# Nanobody designs against a DUF1805 domain-containing protein

Target, a DUF1805 domain-containing protein (possibly a single domain of it): MQHLTIPLEKRMADGYSIPVGGVHLIFVTAGDGLIGCGAFDIAALEKFGVPAAKMQAMTGPAITSIEEILYAEVKEANTHAVGKGIVKGMIGKEALELL

Starting nanobody (VHH): QVQLVESGGGVVQPGRSLRLSCAASGFTSDLYLMGWYRQAPGKQRELVASIWSLLGTTNYADSVKGRFTISRDNSKNTMYLQMNSLKPEDTAVYYCAKQVYRRGKRKIYWGQGTQVTVSS

Computed backbone of the complex, before any changes:
């Protein structure tokens, strides 16, 4: 498991990369929510009140590093994330700043 | 105007080293990926190494891991590629690239290229 702290304007976020069956589960938490790679079930997170966005890889078929997710674009955001102003196409770092 | 200028290419014997530089000017974004690509005759351009702007995370092609090192000097707006233990198969034109990210947009800028020739 890899962990990095990520400086944002208002706070520190926490990025994680967890190896799972030959791929990496990658996500960054900030405030009460997260942005995550394509493996995340943001509809399930919505049921628990967690603002979450699923990110689209920009350099290949999958996001492969914690820092890469900051440059990825929002593919889908759940209701709570939309309520914070997160929209499709938003850059990951910008979405984190809103969480 | 934005500009990327490569330098440091040349002709060297196998096993020797070269250091490539890429000076960037006119860019204003903090969100970018810089990298080195190479293209050998008759082949597609391929990524060699890259470095992200915010945290400095690096990535390398398998063929260069352990031999090449990418780095940045933010005070000079310059990216470097240290190429050690050069092999004939490293012969190519090396291009500096900068990929800039903005909401809803992504744009890649290329330098002119610098020739690296490793002759046995």
């Amino acid at each position: 498991m890899q962990h990095l702290t990520i400086p944002l304007e208002k706070r520190m976020a926490d990025g994680y990369s967890i190896p799972v069956g030959g791929v990496h589960l990658i996500f960054v938490t900030a405030g009460d929510g997260l942005i995550g790679c394509g493996a995340f079930d943001i509809a399930a997170l919505e049921k628990f009140g967690v603002p979450a966005a699923k990110m689209q890889a920009m350099t290949g078929p999958a996001i492969t590093s914690i820092e890469e997710i900051l440059y990825a674009e929002v593919k889908e955001a759940n209701t709570h994330a939309v309520g914070k102003g997160i929209v499709k196409g938003m850059i990951g770092k910008e979405a984190l700043e809103l969480l | 105007q934005v500009q990327l200028v490569e330098s440091g290419g040349g002709v060297v014997q196998p096993g020797r080293s070269l250091r490539l530089s890429c000076a960037a000017s006119g860019f204003t974004s903090d969100l970018y990926l810089m990298g080195w690509y190479r293209q050998a005759p008759g082949k597609q351009r391929e990524l060699v190494a890259s470095i992200w702007s915010l945290l400095g995370t690096t990535n390398y092609a398998d063929s260069v891991k352990g031999r090449f090192t990418i780095s940045r000097d933010n005070s000079k707006n310059t990216m470097y590629l240290q190429m050690n233990s050069l092999k004939p198969e490293d012969t190519a034109v090396y291009y500096c690239a900068k990929q800039v990210y903005r909401r809803g947009k992504r744009k890649i800028y290329w330098g002119q290229g610098t020739q690296v020739t490793v002759s046995s």

The starting site centred on the target's helical residues Glu67, Glu68, Leu70 and Tyr71, flanked by Met58, Thr59 and Lys93. The binder's CDR2 loop made most of the contacts, hydrogen-bonding to target Glu67 and Tyr71. CDR1 also rested on Tyr71, while CDR3 reached both that residue and target Met58.

Both chains are numbered sequentially, without an antibody numbering scheme. All structures and outcomes were computed rather than measured, so every effect on binding is a prediction.

## 1. L55N and R106Y

Binder Leu55, in CDR2, lay against target Glu67 and made a backbone hydrogen bond to it. Binder Arg106, in CDR3, touched target Met58 and hydrogen-bonded to its backbone. For this variant, we'd expect weaker binding than for the starting design. No reliable pose emerged to show which replacement was responsible.

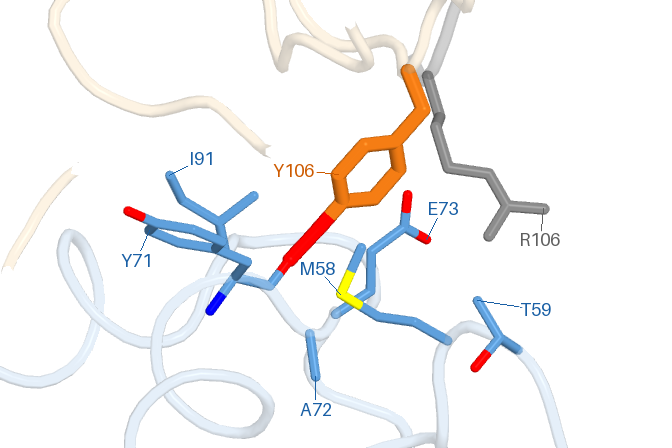
R106Y near target Met58, Tyr71 and Glu73, with the old side chain gray, the new one orange and target residues blue. These views use one predicted model apiece and draw its polar contacts as dashes; the discussion ignores those that don't recur across predictions.

## 2. L31V and L54Y

Binder Leu31, in CDR1, rested on target Tyr71, while CDR2's Leu54 lay against target Leu70, Tyr71 and Lys93. The modelled interface after these replacements was plausibly less stable. The binder's placement was uncertain, though the shorter valine may have reached the target less well.

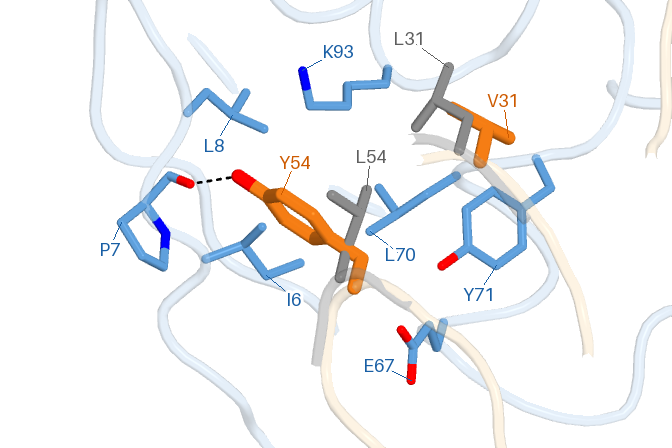
L54Y and L31V beside target Leu70, Tyr71 and Lys93.

## 3. L55D and Y101E

Binder Leu55 sat on target Glu67, and CDR3's Tyr101 spanned target Met58 and Tyr71. The variant's predicted affinity for the target decreased. Its contacts could not be assigned, but aspartate might be repelled by Glu67, and glutamate would offer little of the tyrosine's packing surface.

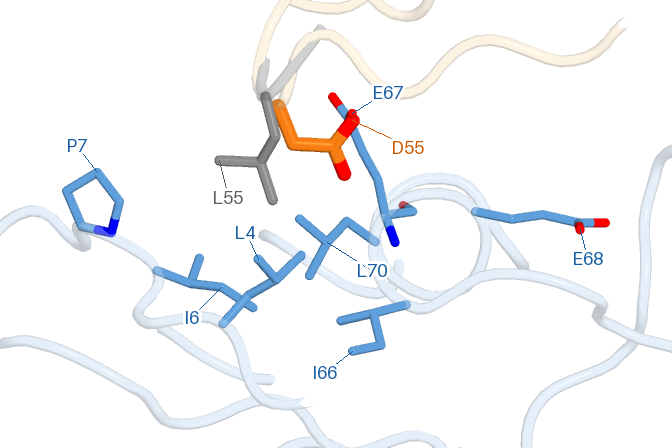
L55D laid onto the earlier design's pose, near target Ile6, Glu67 and Leu70.

## 4. S53R and L55H

In the binder's CDR2, Ser53 hydrogen-bonded to target Tyr71 and Leu55 contacted target Glu67. The pair of replacements appeared detrimental to predicted binding. The model settled on no dependable arrangement, so crowding by the long arginine remained only a guess.

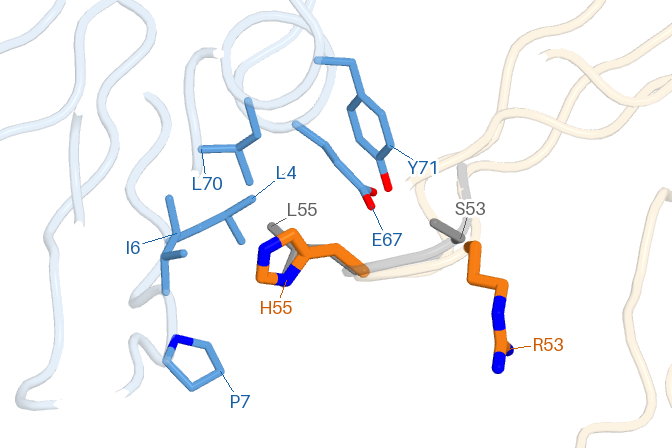
L55H and S53R laid onto the earlier design's pose, beside target Glu67, Leu70 and Tyr71.

## 5. Y32H and L54Q

Binder Tyr32, in CDR1, only grazed target Tyr71, while binder Leu54 touched target Leu70, Tyr71 and Lys93. For this variant, we'd expect binding on par with the best design so far, still the starting one, which was retained.

Binder His32 kept the glancing contact. Binder Gln54 preserved the backbone bonds to target Glu67 and Tyr71, still met Leu70 and Tyr71, and now hydrogen-bonded to Lys93. That bond may have offset the loss of nonpolar surface.

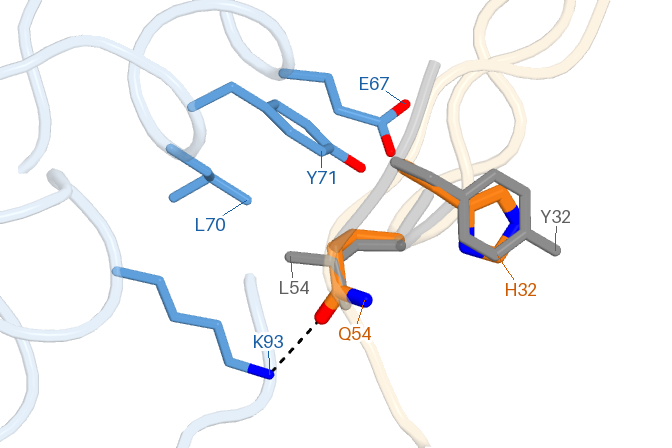
L54Q and Y32H with target Glu67, Leu70, Tyr71 and Lys93.

## 6. W52T, L55Y and G56Y

Binder Trp52, in CDR2, covered target Thr59, Glu67, Glu68 and Tyr71, and binder Leu55 and Gly56 made backbone hydrogen bonds to Glu67. The computed interface was plausibly less stable afterwards. No trustworthy pose was found. Removing the ring at 52 or restricting the flexible glycine could each have unsettled the loop.

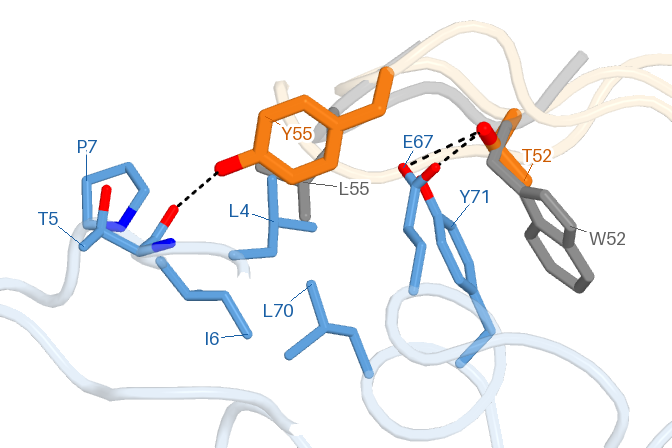
L55Y and W52T near target Ile6, Glu67 and Tyr71.

## 7. L55K and K105Y

Binder Leu55 leaned on target Glu67, and CDR3's Lys105 just brushed target Glu73. The variant's predicted affinity decreased, and its position on the target was unresolved. A positive charge near Glu67 might seem attractive, but it brought no net benefit in this pairing.

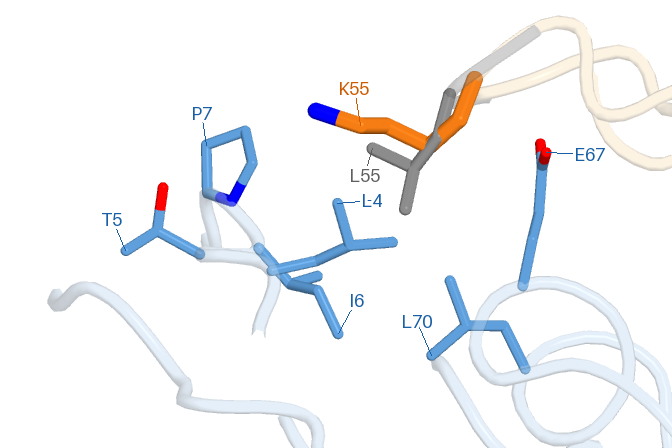
L55K near target Ile6, Glu67 and Leu70.

## 8. Y32L

Binder Tyr32 had only marginal contact with target Tyr71. Y32L appeared detrimental to predicted binding, and left no reliable contacts to inspect. Since histidine had been tolerated alongside L54Q, a flat ring here may help support CDR1.

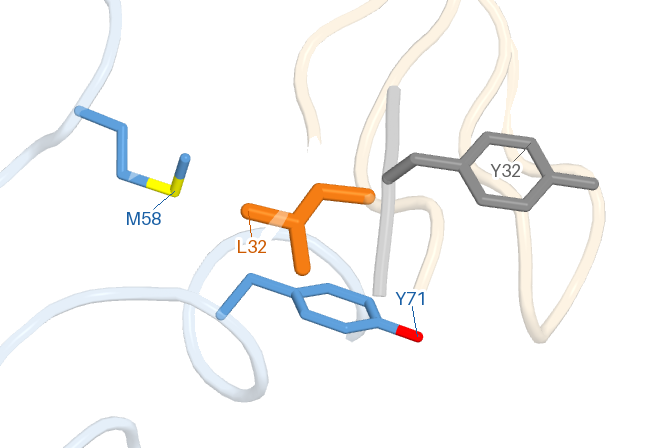
Y32L with target Met58 and Tyr71.

## 9. W52Y

Binder Trp52 lay across target Thr59, Glu67, Glu68 and Tyr71. For the W52Y variant, we'd expect stronger binding than for the starting design, and it became the best design so far.

Binder Tyr52 kept all those partners except Thr59. Elsewhere, binder Leu54 lost target Leu70, and binder Arg106 lost target Met58. These losses did not explain the gain, although a smaller ring with a hydroxyl may suit the neighbouring glutamates.

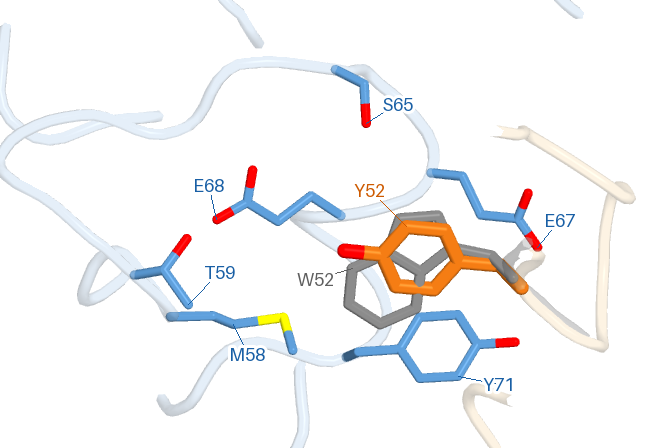
W52Y among target Thr59, Glu67, Glu68 and Tyr71.

## 10. S53N and L54F

Binder Ser53 hydrogen-bonded to target Tyr71, and the packing of binder Leu54 was now limited to target Lys93. The modelled interface after these replacements was plausibly more stable, and both were carried forward.

Binder Asn53 retained the bonds to Tyr71. Binder Phe54 kept its backbone bonds and spread over target Pro7, Leu70, Tyr71 and Lys93. The ring probably filled this largely nonpolar patch better, though its effect was not separated from that of S53N.

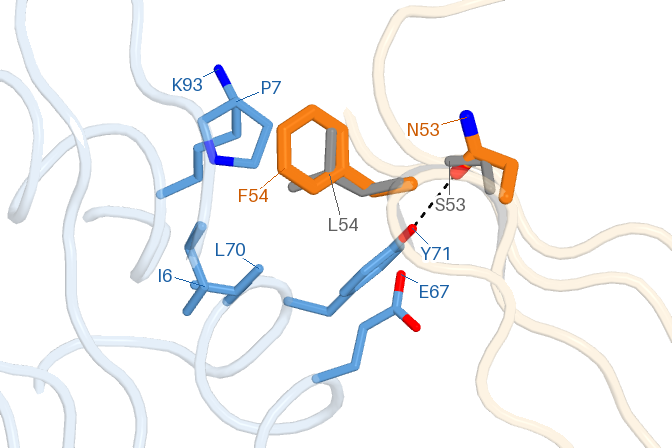
L54F and S53N against target Pro7, Leu70, Tyr71 and Lys93.

## 11. D30G and K105D

Neither Asp30 in the binder's CDR1 nor Lys105 in its CDR3 had a lasting contact with the target. The variant's predicted affinity increased, and both replacements were kept.

The new residues made no consistent contact either, but binder Arg106 gained packing and a salt bridge with target Glu73. The benefit was presumably indirect, through loop shape or the distribution of charge.

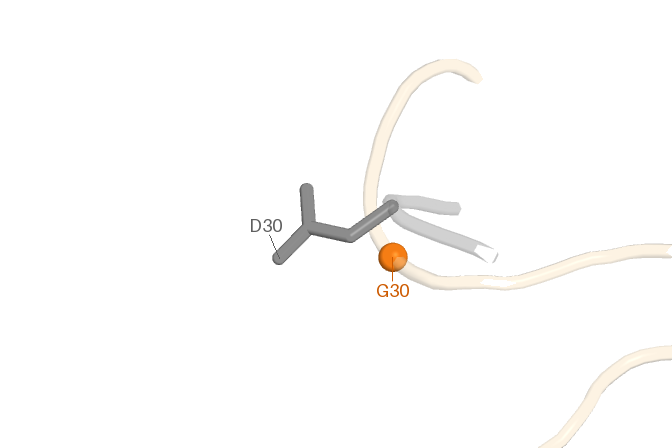
D30G, with no target residue close enough to be drawn.

## 12. L31N and L55D

Binder Leu31 now touched target Tyr71 and Lys93, while binder Leu55 remained on target Glu67. These replacements appeared highly detrimental to predicted binding. The variant could not be placed with confidence. Both changes removed nonpolar surface, and the aspartate again risked repulsion from Glu67.

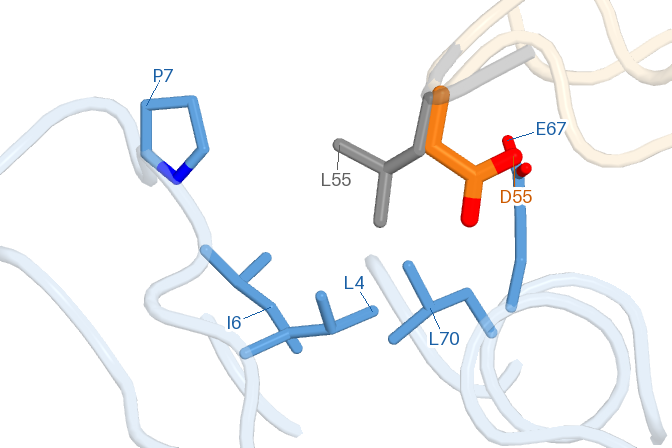
L55D laid onto the earlier design's pose, near target Pro7, Glu67 and Leu70.

## 13. L31D and R102L

Binder Leu31 lay against target Tyr71 and Lys93, and CDR3's Arg102 skimmed target Ile91. For this variant, we'd expect much weaker binding than for the best design so far.

Binder Asp31 hardly reached Tyr71, and binder Leu102 had no stable partner. Although binder Tyr101 gained Ile91, binder Asn53 and Phe54 lost their hydrogen bonds to Tyr71. A short, charged residue at 31 may therefore have disturbed CDR2's hold as well as its own.

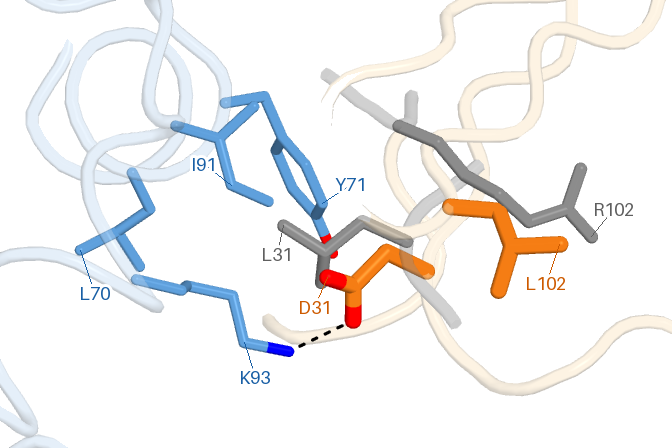
L31D and R102L with target Tyr71, Ile91 and Lys93.

## 14. L33I, Y52W and F54L

Binder Leu33, in CDR1, had no regular target contact. Binder Tyr52 touched target Glu67, Glu68 and Tyr71, and binder Phe54 covered target Ile6, Pro7, Leu70, Tyr71 and Lys93. The computed interface after the replacements was plausibly less stable.

Binder Ile33 reached Tyr71 and binder Trp52 added target Met58, but binder Leu54 packed only against Lys93. Undoing the earlier replacements at 52 and 54 probably outweighed the added contacts.

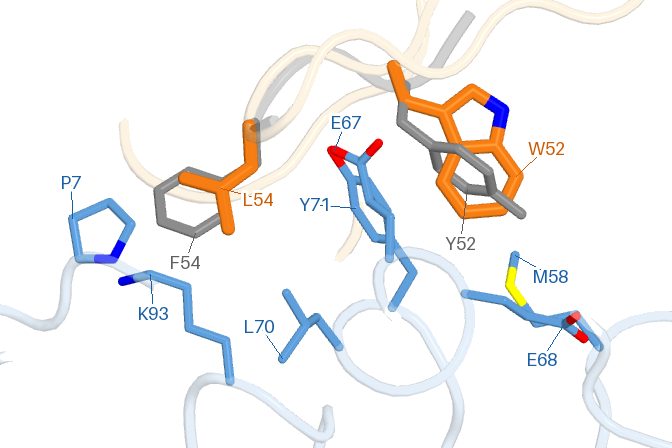
F54L and Y52W near target Pro7, Met58, Glu67, Tyr71 and Lys93.

## 15. L31T, Y52F and F54L

Binder Leu31, Tyr52 and Phe54 all bore on target Tyr71, with Phe54 extending to target Ile6 and Pro7. The variant's predicted affinity decreased.

Binder Thr31 kept Tyr71 but exchanged target Lys93 for Ile91. Binder Phe52 added target Met58, while binder Leu54 fell short of Ile6 and Pro7. That shorter reach, the missing hydroxyl at 52 or the smaller residue at 31 could each have contributed.

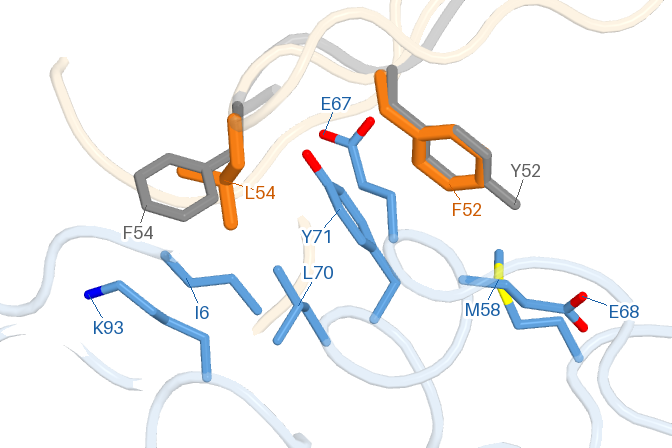
F54L and Y52F near target Ile6, Met58, Glu68 and Tyr71.

## 16. L33I

Binder Leu33, which lacked a persistent target contact, was replaced alone. L33I appeared inconsequential for predicted binding, and this design was not adopted. Binder Ile33 met target Tyr71 and binder Tyr101 regained target Met58, but these contacts seemingly added little.

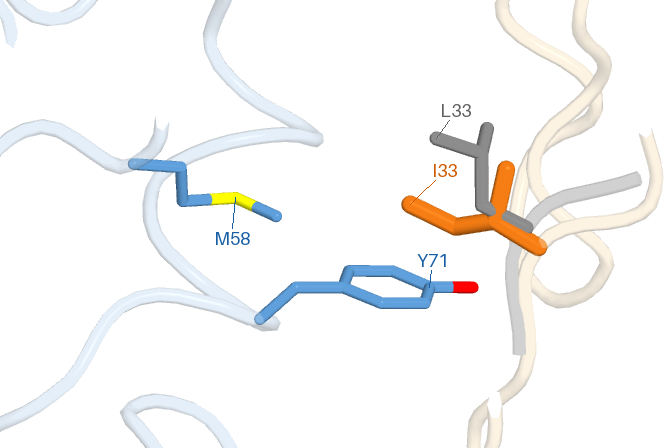
L33I beside target Met58 and Tyr71.

## 17. L33I, R103Y and K107R

In the binder's CDR3, Arg103 rested on target Gly89, whereas binder Lys107 and Leu33 made no sustained contact. For this variant, we'd expect stronger binding than for the best design so far, and all three replacements were carried forward.

Binder Tyr103 lay along the target loop at Val87, Gly89 and Met90, and made a backbone hydrogen bond to target Glu94. The contacts seen with L33I returned, and binder Arg107 remained unengaged. As L33I alone had been neutral, a flat ring covering the loop was the likeliest cause, although K107R could not be excluded.

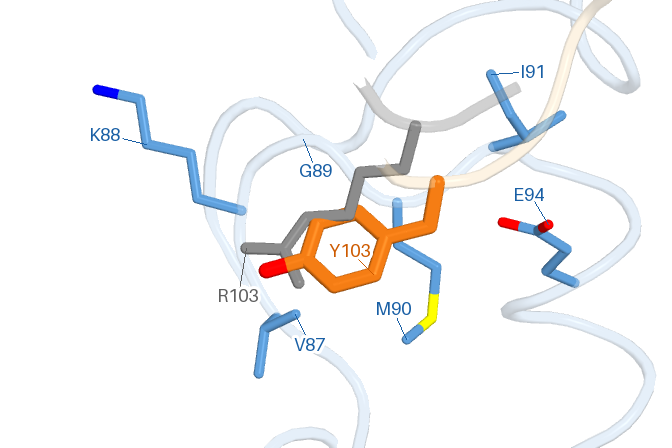
R103Y with target Val87, Gly89, Met90 and Glu94.

## 18. G30D, L31I and N53S

Binder Gly30 had no firm contact, binder Leu31 touched target Tyr71 and Lys93, and binder Asn53 hydrogen-bonded to Tyr71. The modelled interface after these replacements was plausibly far less stable.

Binder Ile31 and Ser53 kept the same partners, but binder Asp30 sat close to target Glu9, and binder Tyr52 lost target Glu68. Repulsion between Asp30 and Glu9 would also fit the gain in design 11, though position 30 was never changed alone.

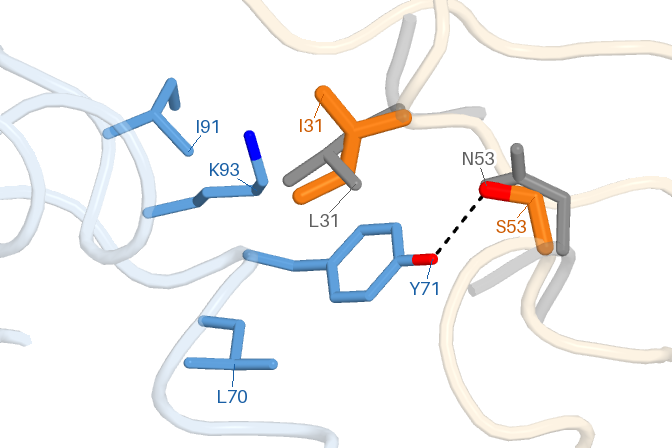
L31I and N53S beside target Leu70, Tyr71 and Lys93.

## 19. Y52F and N53S

Binder Tyr52 lay against target Glu67, Glu68 and Tyr71, and binder Asn53 hydrogen-bonded to Tyr71. The variant's predicted affinity decreased.

Binder Phe52 added target Met58 and binder Ser53 kept the bonds to Tyr71, while binder Arg106 lost a hydrogen bond to the backbone of target Gly89. The local contacts offered no clear explanation, though the tyrosine hydroxyl may suit this acidic surface.

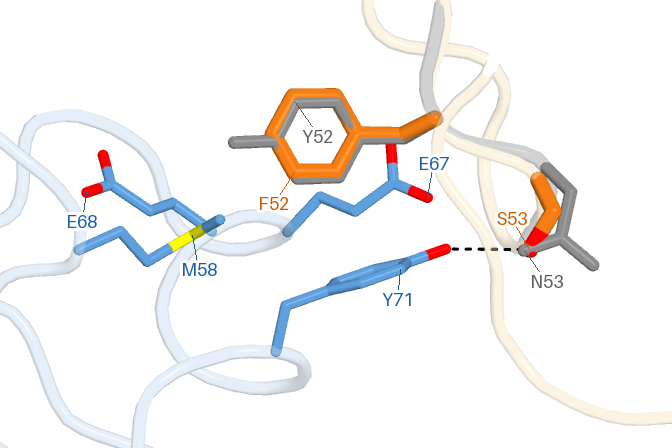
Y52F and N53S with target Met58, Glu67, Glu68 and Tyr71.

## The final design and what the target favors

Design 17 was the best overall, carrying D30G, L33I, W52Y, S53N, L54F, R103Y, K105D and K107R. It was predicted to bind far better than the start, with a confidently modelled interface.

Final nanobody: QVQLVESGGGVVQPGRSLRLSCAASGFTSGLYIMGWYRQAPGKQRELVASIYNFLGTTNYADSVKGRFTISRDNSKNTMYLQMNSLKPEDTAVYYCAKQVYRYGDRRIYWGQGTQVTVSS

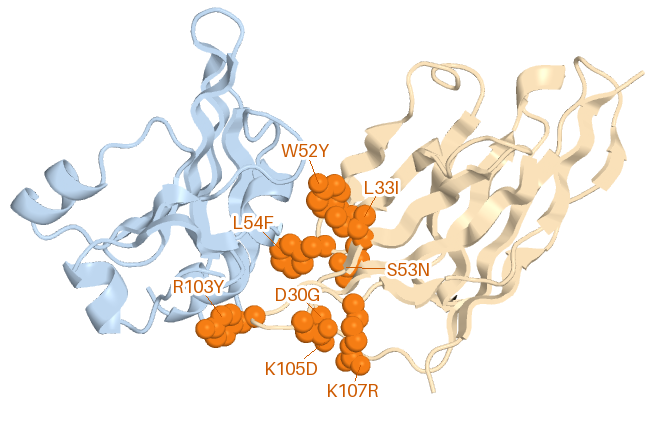
The whole final complex, with the target pale blue, the binder pale orange and side chains that differ from the start as orange spheres.

The predictions favor a binder that surrounds target Tyr71 with nonpolar and aromatic side chains, here from binder positions 31, 33, 52, 54 and 101. Binder Asn53 adds hydrogen bonds to that tyrosine, while binder residues 54 to 57 hold target Glu67 through backbone hydrogen bonds.

Three binder rings stood out: tyrosine at 52 beside the target's glutamates, phenylalanine at 54 reaching target Ile6 and Pro7, and tyrosine at 103 over the target loop from Val87 to Met90. Of these, only W52Y was tested alone. The models also favor retaining binder Leu31 and Leu55, a ring at 32, and Arg106 opposite target Glu73.

The predictions argue against acidic residues at binder positions 30, 31, 55 and 101, and every design that replaced Leu31 or Leu55 fared worse. Those replacements always came with others, so their individual costs remain inferences. Extra contact alone, as with L33I, was not enough to improve predicted binding.